The target is an archaeal DUF4258 domain-containing protein: MMITKHALLRMQQRGIDENMVSSAILNPDETNDSFGKRKLARKTIGDKTLEVVYIKEEDITVITVYWLEET

The starting binder is a nanobody, numbered sequentially along its chain: EVQLVESGGGLVQPGGSLTLSCAASGFTFSTYHMAWYRQAPGKKRELVAGISDDGETLYADSVKGRFTISRDNAKNSVYLQMNSLRAEDTAVYYCAAGFHISPLSRNAVDYWGQGTLVTVSS

The two are predicted to dock like this:
């Protein structure tokens, strides 16, 4: 699993660690396709839902990460 | 310094048209997804339209068929053509940039513009 420089910066800014990202990708609550080759993995962690944007080819590349808004 | 500068807002009658423009600087424009969000008084800021770095588009159901998003990477600009405008389209419109545009979360946005007011009124 590779994490882009952009994704690492957003993880630091948004309080998301690598274990949360790995957990969402490996054991997601929900997955979806997105623009181009991008995929979305969602996982509820505590009272927040993490969304991880990644590309899966030979390996997984994490593009960006954020918490979904509560309604 | 990243800047997103919107223009083209104003007063228009119902059924009219406007084109919004957003000029971007301070980042590699061609690698970013671009979007237009809007915020009406007392409401949350909502996604109106998004365009990926590859030119794929997404629209809110409320504007589909009436609004068109486009981008010009040579000019570092994104546009919103708004046709068949209604009073319900009255809002401050924001240019937005990120590596991903999500209808479920504004938290995907990396950079926001200051907004341009669109008023649709008789």
């Amino acid at each position: 699993m590779m994490i882009t420089k952009h994704a690492l910066l957003r993880m630091q800014q948004r309080g998301i660690d690598e274990n949360m990202v790995s957990s969402a990708i490996l054991n997601p609550d929900e997955t979806n396709d997105s623009f181009g080759k991008r995929k979305l993995a969602r996982k509820t962690i505590g009272d927040k839902t993490l969304e991880v944007v990644y590309i899966k080819e030979e390996d997984i590349t994490v593009i960006t990460v954020y918490w979904l808004e509560e309604t | 310094e990243v800047q997103l500068v919107e223009s083209g807002g104003g007063l228009v009658q119902p059924g009219g048209s406007l084109t919004l423009s957003c000029a971007a600087s301070g980042f590699t424009f061609s690698t970013y997804h671009m979007a237009w969000y809007r915020q009406a008084p007392g409401k949350k800021r909502e996604l109106v339209a998004g365009i990926s770095d590859d030119g794929e588009t997404l629209y809110a159901d409320s504007v589909k068929g009436r609004f068109t998003i486009s981008r010009d990477n040579a000019k570092n600009s994104v546009y919103l053509q708004m046709n068949s405008l209604r009073a319900e389209d009255t809002a401050v419109y924001y240019c937005a940039a990120g590596f991903h545009i999500s209808p479920l979360s504004r938290n995907a946005v990396d950079y926001w513009g200051q907004g341009t007011l669109v008023t649709v009124s008789s």

Every structure and every effect on binding described here is a computational prediction, not a measurement.

The first variant carries F99M in the binder's CDR3 loop, where Phe99 rests against target His6 and Ile63. It is predicted to bind as well as the starting design, which remains the reference. Methionine keeps His6 and a backbone hydrogen bond to target Arg38 but trades Ile63 for Thr64, while binder Asp53 gains a salt bridge to Arg38. The aromatic ring seems dispensable.

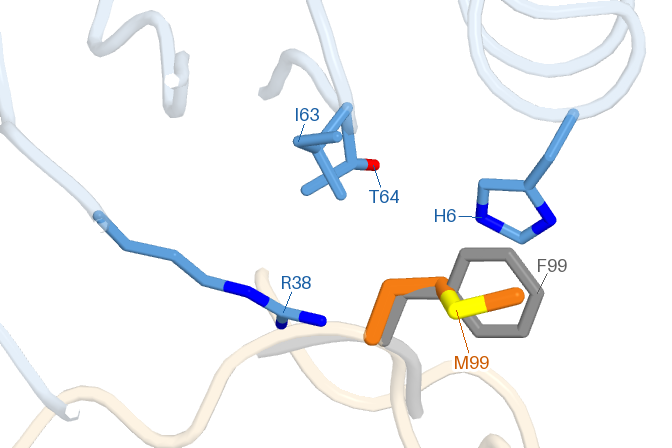
F99M, with the old side chain gray, the new one orange, and target His6, Arg38, Ile63 and Thr64 blue. Throughout, dashed lines are the polar contacts of just the one model drawn; the text goes by what most predictions agree on, which may be fewer bonds.

S102M lengthens a CDR3 serine that only grazes target Glu51 and Tyr66. Computationally, this variant binds less favorably than the reference. It has no reliable placement on the target, so crowding is only a possible explanation.

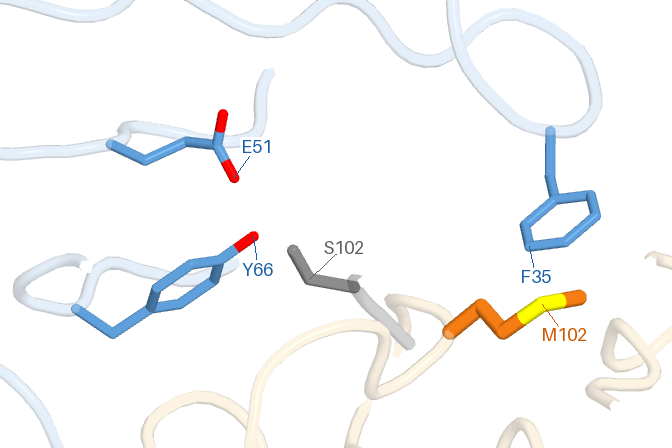
S102M overlaid on the reference pose, with target Phe35, Glu51 and Tyr66.

In I101F+S102T+S105L, the original Ile101 and Ser102 skim the target, while Ser105 meets target Tyr66 and Leu68 and hydrogen-bonds to the Trp67 backbone. The predicted outcome is a loss of affinity. The new contacts are uncertain. Leucine cannot make serine's side-chain hydrogen bond, but any of the substitutions could be responsible.

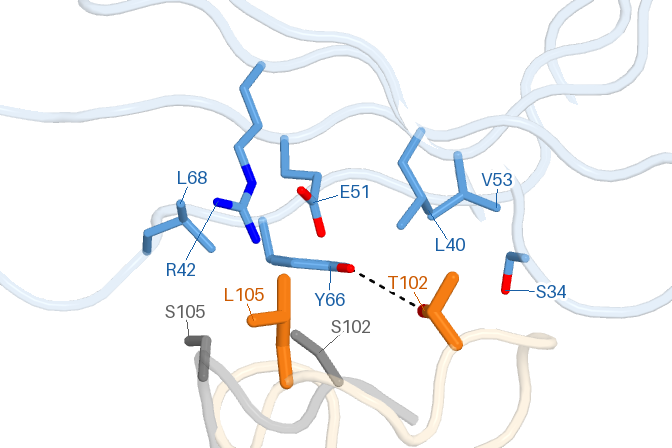
S105L and S102T near target Arg42, Glu51, Tyr66 and Leu68.

E56L+S102W+D110E alters Ser102 along with Glu56, which contacts target Phe35 and Gly36, and Asp110, which engages target His6, Arg10 and Arg14. This combination is expected to worsen binding. No dependable arrangement emerges to separate the effects, though even glutamate, which keeps aspartate's charge, might misplace it through its extra length.

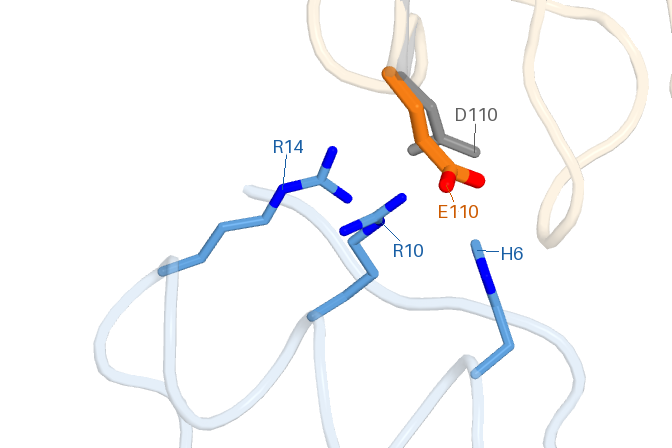
D110E overlaid on the reference pose, with target His6, Arg10 and Arg14.

H33F+F99M+S105H revisits Phe99 and Ser105 and also changes CDR1 His33, which lies against target Phe35. The variant is a better predicted binder and becomes the reference. Phe33 touches target Phe35 and Arg38, and Met99 covers His6, Ile63 and Thr64. His105 keeps target Leu68, gives up Tyr66 and Trp67, and hydrogen-bonds to Arg42. Binder Asp53 and Tyr111 also engage target Arg38 and Arg10, respectively. Since F99M alone is neutral, the gain probably needs at least one of its companions.

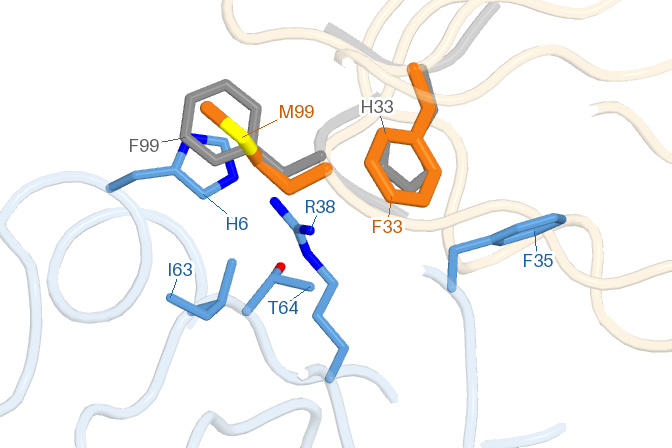
F99M and H33F with target His6, Phe35, Arg38, Ile63 and Thr64.

D53S replaces the CDR2 aspartate that now forms a salt bridge with target Arg38. In the computation, it binds less favorably than the reference. Serine makes no lasting target contact, and binder Tyr111 loses its hydrogen bond to target Arg10, suggesting that the charge pair helps seat the wider interface.

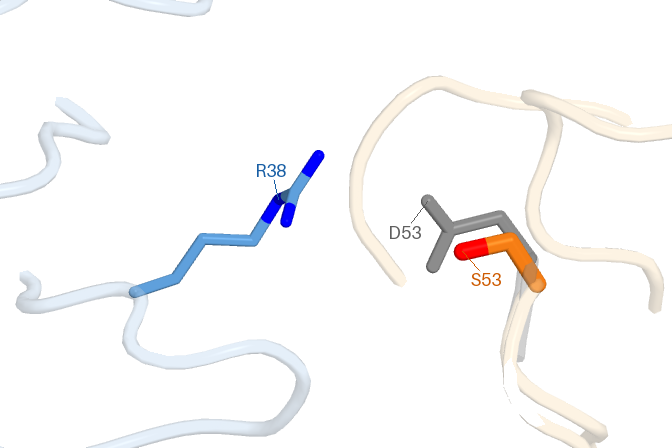
D53S with target Arg38.

H100W enlarges a CDR3 histidine that hydrogen-bonds to target Ser34 and Tyr66 and sits against Leu40 and Val53. The prediction is a loss of affinity. Tryptophan cannot be placed with confidence, and its double ring may be too large for this partly polar site.

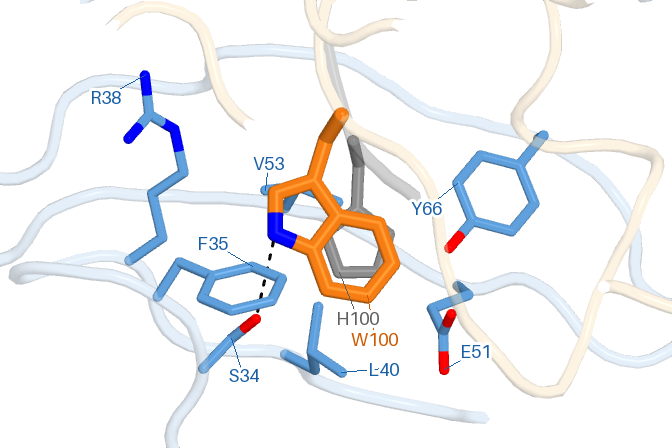
H100W near target Ser34, Leu40, Val53 and Tyr66.

Consider E56K, which reverses the charge of the CDR2 glutamate that leans on target Phe35 and hydrogen-bonds to the Gly36 backbone. Modelled binding worsens. Lysine only brushes those residues, and binder Asp53 loses its salt bridge. A likely reason is that lysine cannot accept a hydrogen bond as glutamate does.

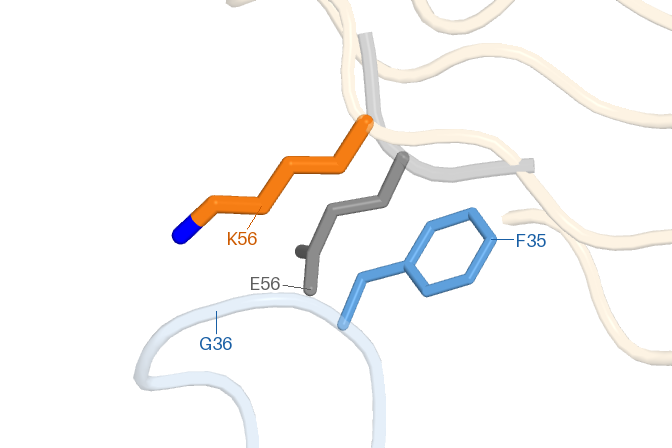
E56K with target Phe35 and Gly36.

H100D puts an acid where His100 meets target Ser34, Tyr66, Leu40 and Val53. This variant is a worse predicted binder than the reference. Its binding geometry is unresolved, but a negative charge may be costly beside hydrophobic residues and the nearby target Glu51.

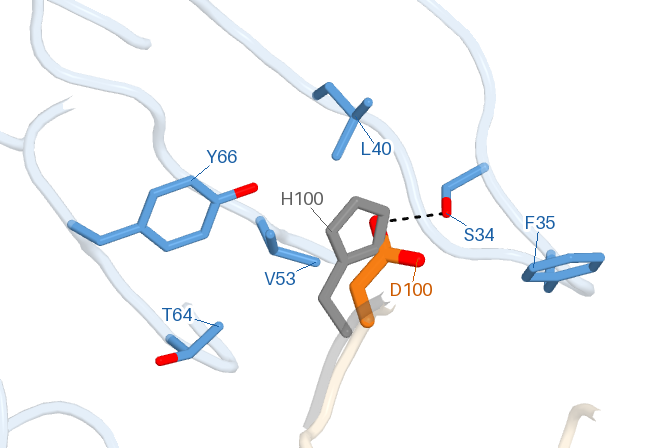
H100D near target Ser34, Leu40, Val53 and Tyr66.

D53L exchanges the partner of target Arg38 for a hydrophobic residue of similar shape. Computationally, it binds far less favorably than the reference, with no trustworthy pose. Read alongside D53S, this points to a need for the negative charge.

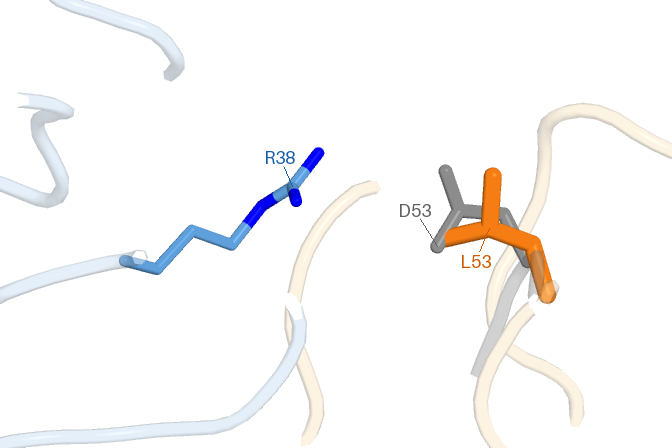
D53L with target Arg38.

E56W sets a large aromatic where Glu56 contacts target Phe35 and Gly36. The predicted outcome is lower affinity. Tryptophan still lies against Phe35, but the Gly36 hydrogen bond disappears, as does binder Ser52's contact with Phe35. As with lysine, losing the carboxylate probably matters.

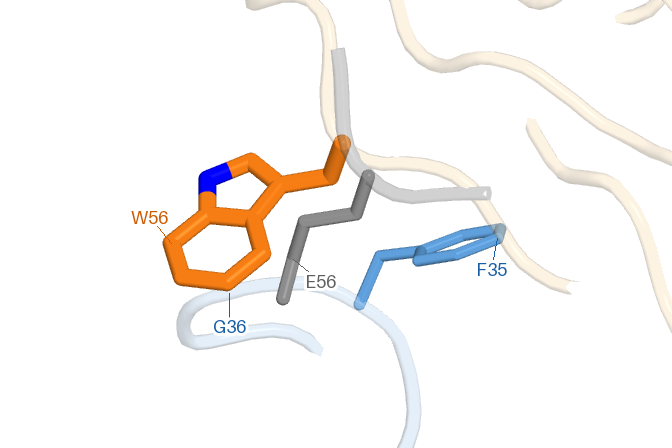
E56W with target Phe35 and Gly36.

M99T+R106Y+Y111E replaces Met99, which covers target His6, Ile63 and Thr64; Arg106, which pairs with target Glu69; and Tyr111, which hydrogen-bonds to target Arg10. Together they are expected to weaken binding greatly. With no credible complex and simultaneous changes, the cause cannot be assigned.

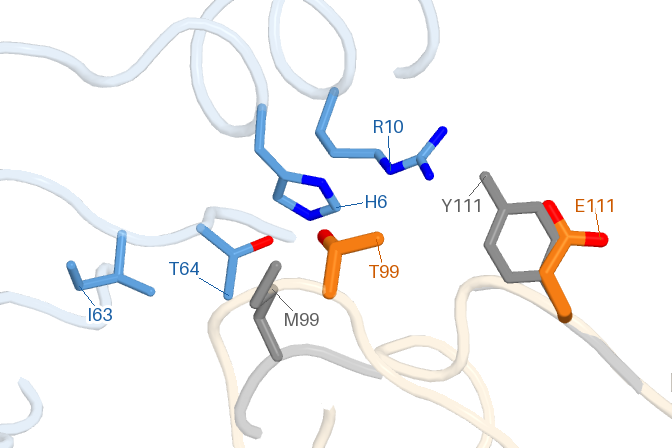
M99T and Y111E overlaid on the reference pose, with target His6, Arg10, Ile63 and Thr64.

I101Y changes a CDR3 isoleucine in only glancing contact with target Phe35. The variant is predicted to be a far worse binder than the reference. Its placement is uncertain, and the contacts do not explain so large a loss. Perhaps isoleucine supports the loop's shape in a way an aromatic ring cannot.

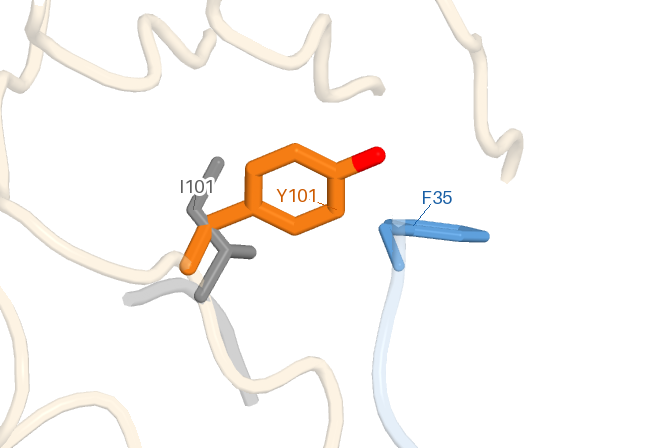
I101Y with target Phe35.

L104T puts a smaller, polar residue in place of a CDR3 leucine that scarcely reaches target Glu69. Computationally, it binds more favorably and becomes the reference. Threonine is just as peripheral, but binder His100 now nestles against target Tyr66, and binder Arg106 adds a backbone hydrogen bond to Glu69. The benefit may therefore be indirect, through the way the loop settles.

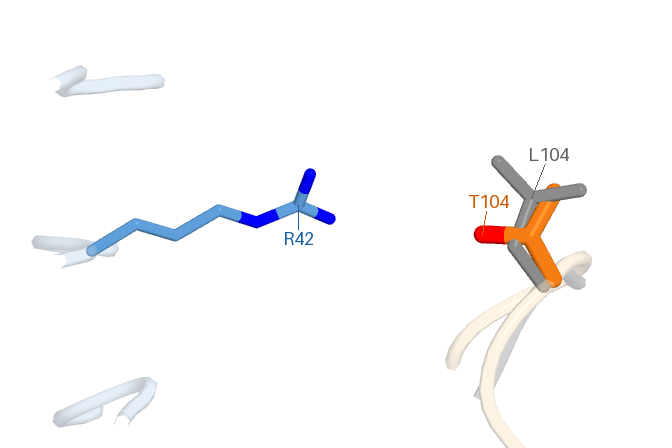
L104T with target Arg42.

D110Y removes the CDR3 aspartate that hydrogen-bonds to target His6 and forms salt bridges with Arg10 and Arg14. The predicted outcome is a large loss of affinity. No convincing pose remains, plausibly because a bulky, neutral ring cannot replace a compact acid in this positive patch.

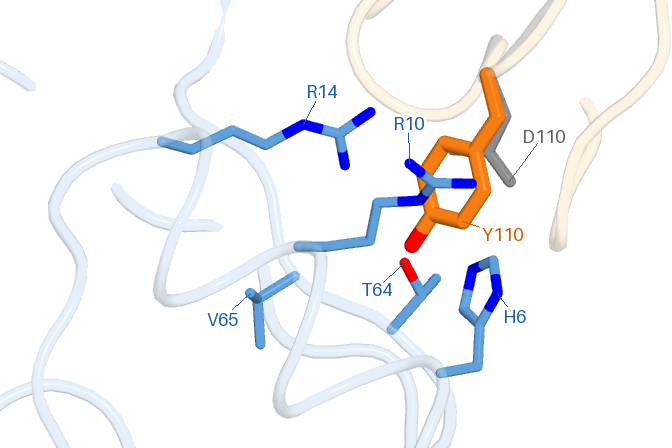
D110Y overlaid on the reference pose, near target His6, Arg10 and Arg14.

Consider R106N, which shortens the CDR3 arginine holding target Glu69 through packing, a salt bridge and a backbone hydrogen bond. Modelled binding improves, making this variant the reference. Asn106 has no persistent target contact, and binder Asn107 releases target Tyr66 and Trp67. However, binder His105 now hydrogen-bonds to target Glu51 and meets Tyr66, while binder His100 shifts its packing from Tyr66 to Ser34. The rearrangement apparently outweighs the lost salt bridge.

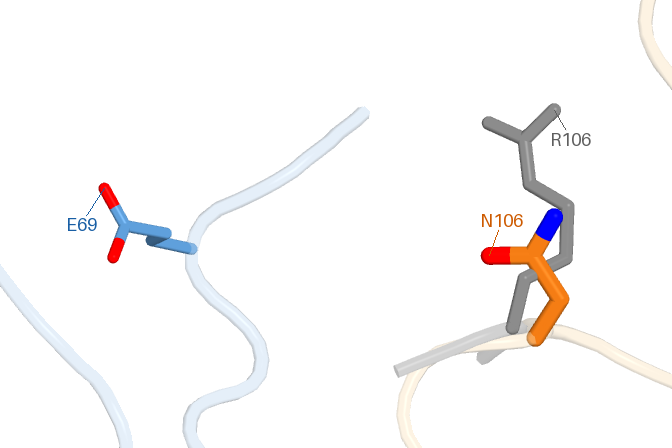
R106N with target Glu69.

H100N replaces a histidine that now hydrogen-bonds to target Ser34 and touches Leu40 and Val53. The variant is a better predicted binder and is carried forward. Asparagine loses Leu40 but keeps Val53 and hydrogen-bonds to both Ser34 and Tyr66, while binder Asn107 engages target Glu69. A small, neutral amide may supply polarity without tryptophan's bulk or aspartate's charge, although those variants come from an earlier reference.

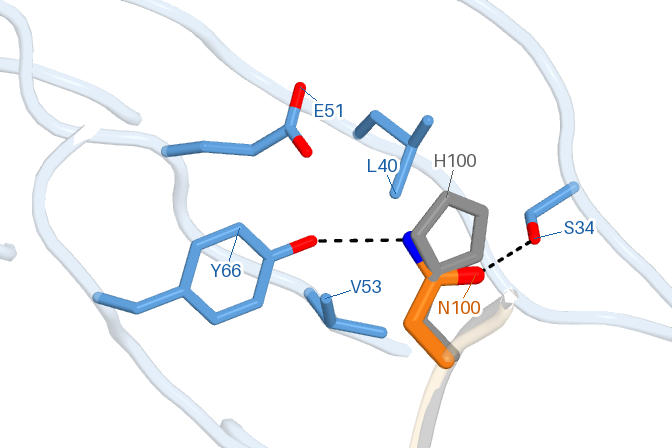
H100N near target Ser34, Leu40, Val53 and Tyr66.

The best design overall carries H33F+F99M+H100N+L104T+S105H+R106N. It has a confidently modelled interface and is predicted to bind far better than the starting nanobody.

Its sequence is: EVQLVESGGGLVQPGGSLTLSCAASGFTFSTYFMAWYRQAPGKKRELVAGISDDGETLYADSVKGRFTISRDNAKNSVYLQMNSLRAEDTAVYYCAAGMNISPTHNNAVDYWGQGTLVTVSS

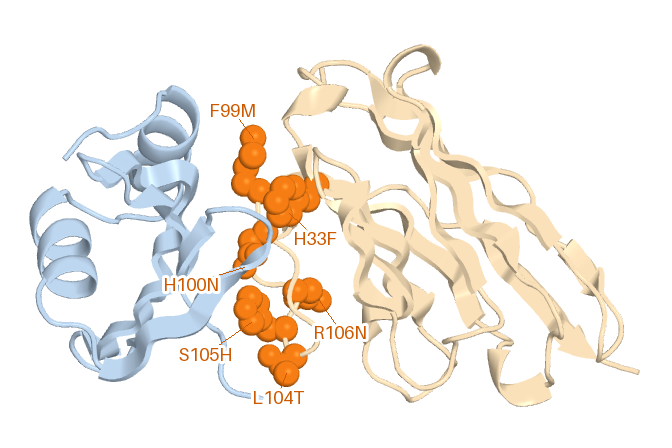
The final complex, with the target pale blue, the binder pale orange and the side chains that differ from the start as orange spheres.

Against this target, the predictions favor aspartates at binder positions 53 and 110, the first facing target Arg38 and the second Arg10 and Arg14. They also favor binder Glu56, which bonds to the target Gly36 backbone and joins binder Phe33, Ser52, Leu58 and Ile101 around target Phe35. In CDR3, they favor a hydrophobic residue at 99 against target His6 and Ile63, and a compact, neutral hydrogen-bonding residue at 100 for target Ser34 and Tyr66. Binder His105 reaches target Glu51, Tyr66 and Leu68, though neither it nor Phe33 is tested alone. Small polar residues are preferred at binder 104 and 106, despite little direct contact.

The predictions argue against removing the binder's interface acids, putting great bulk or negative charge at 100, introducing an aromatic at 101, or enlarging Ser102.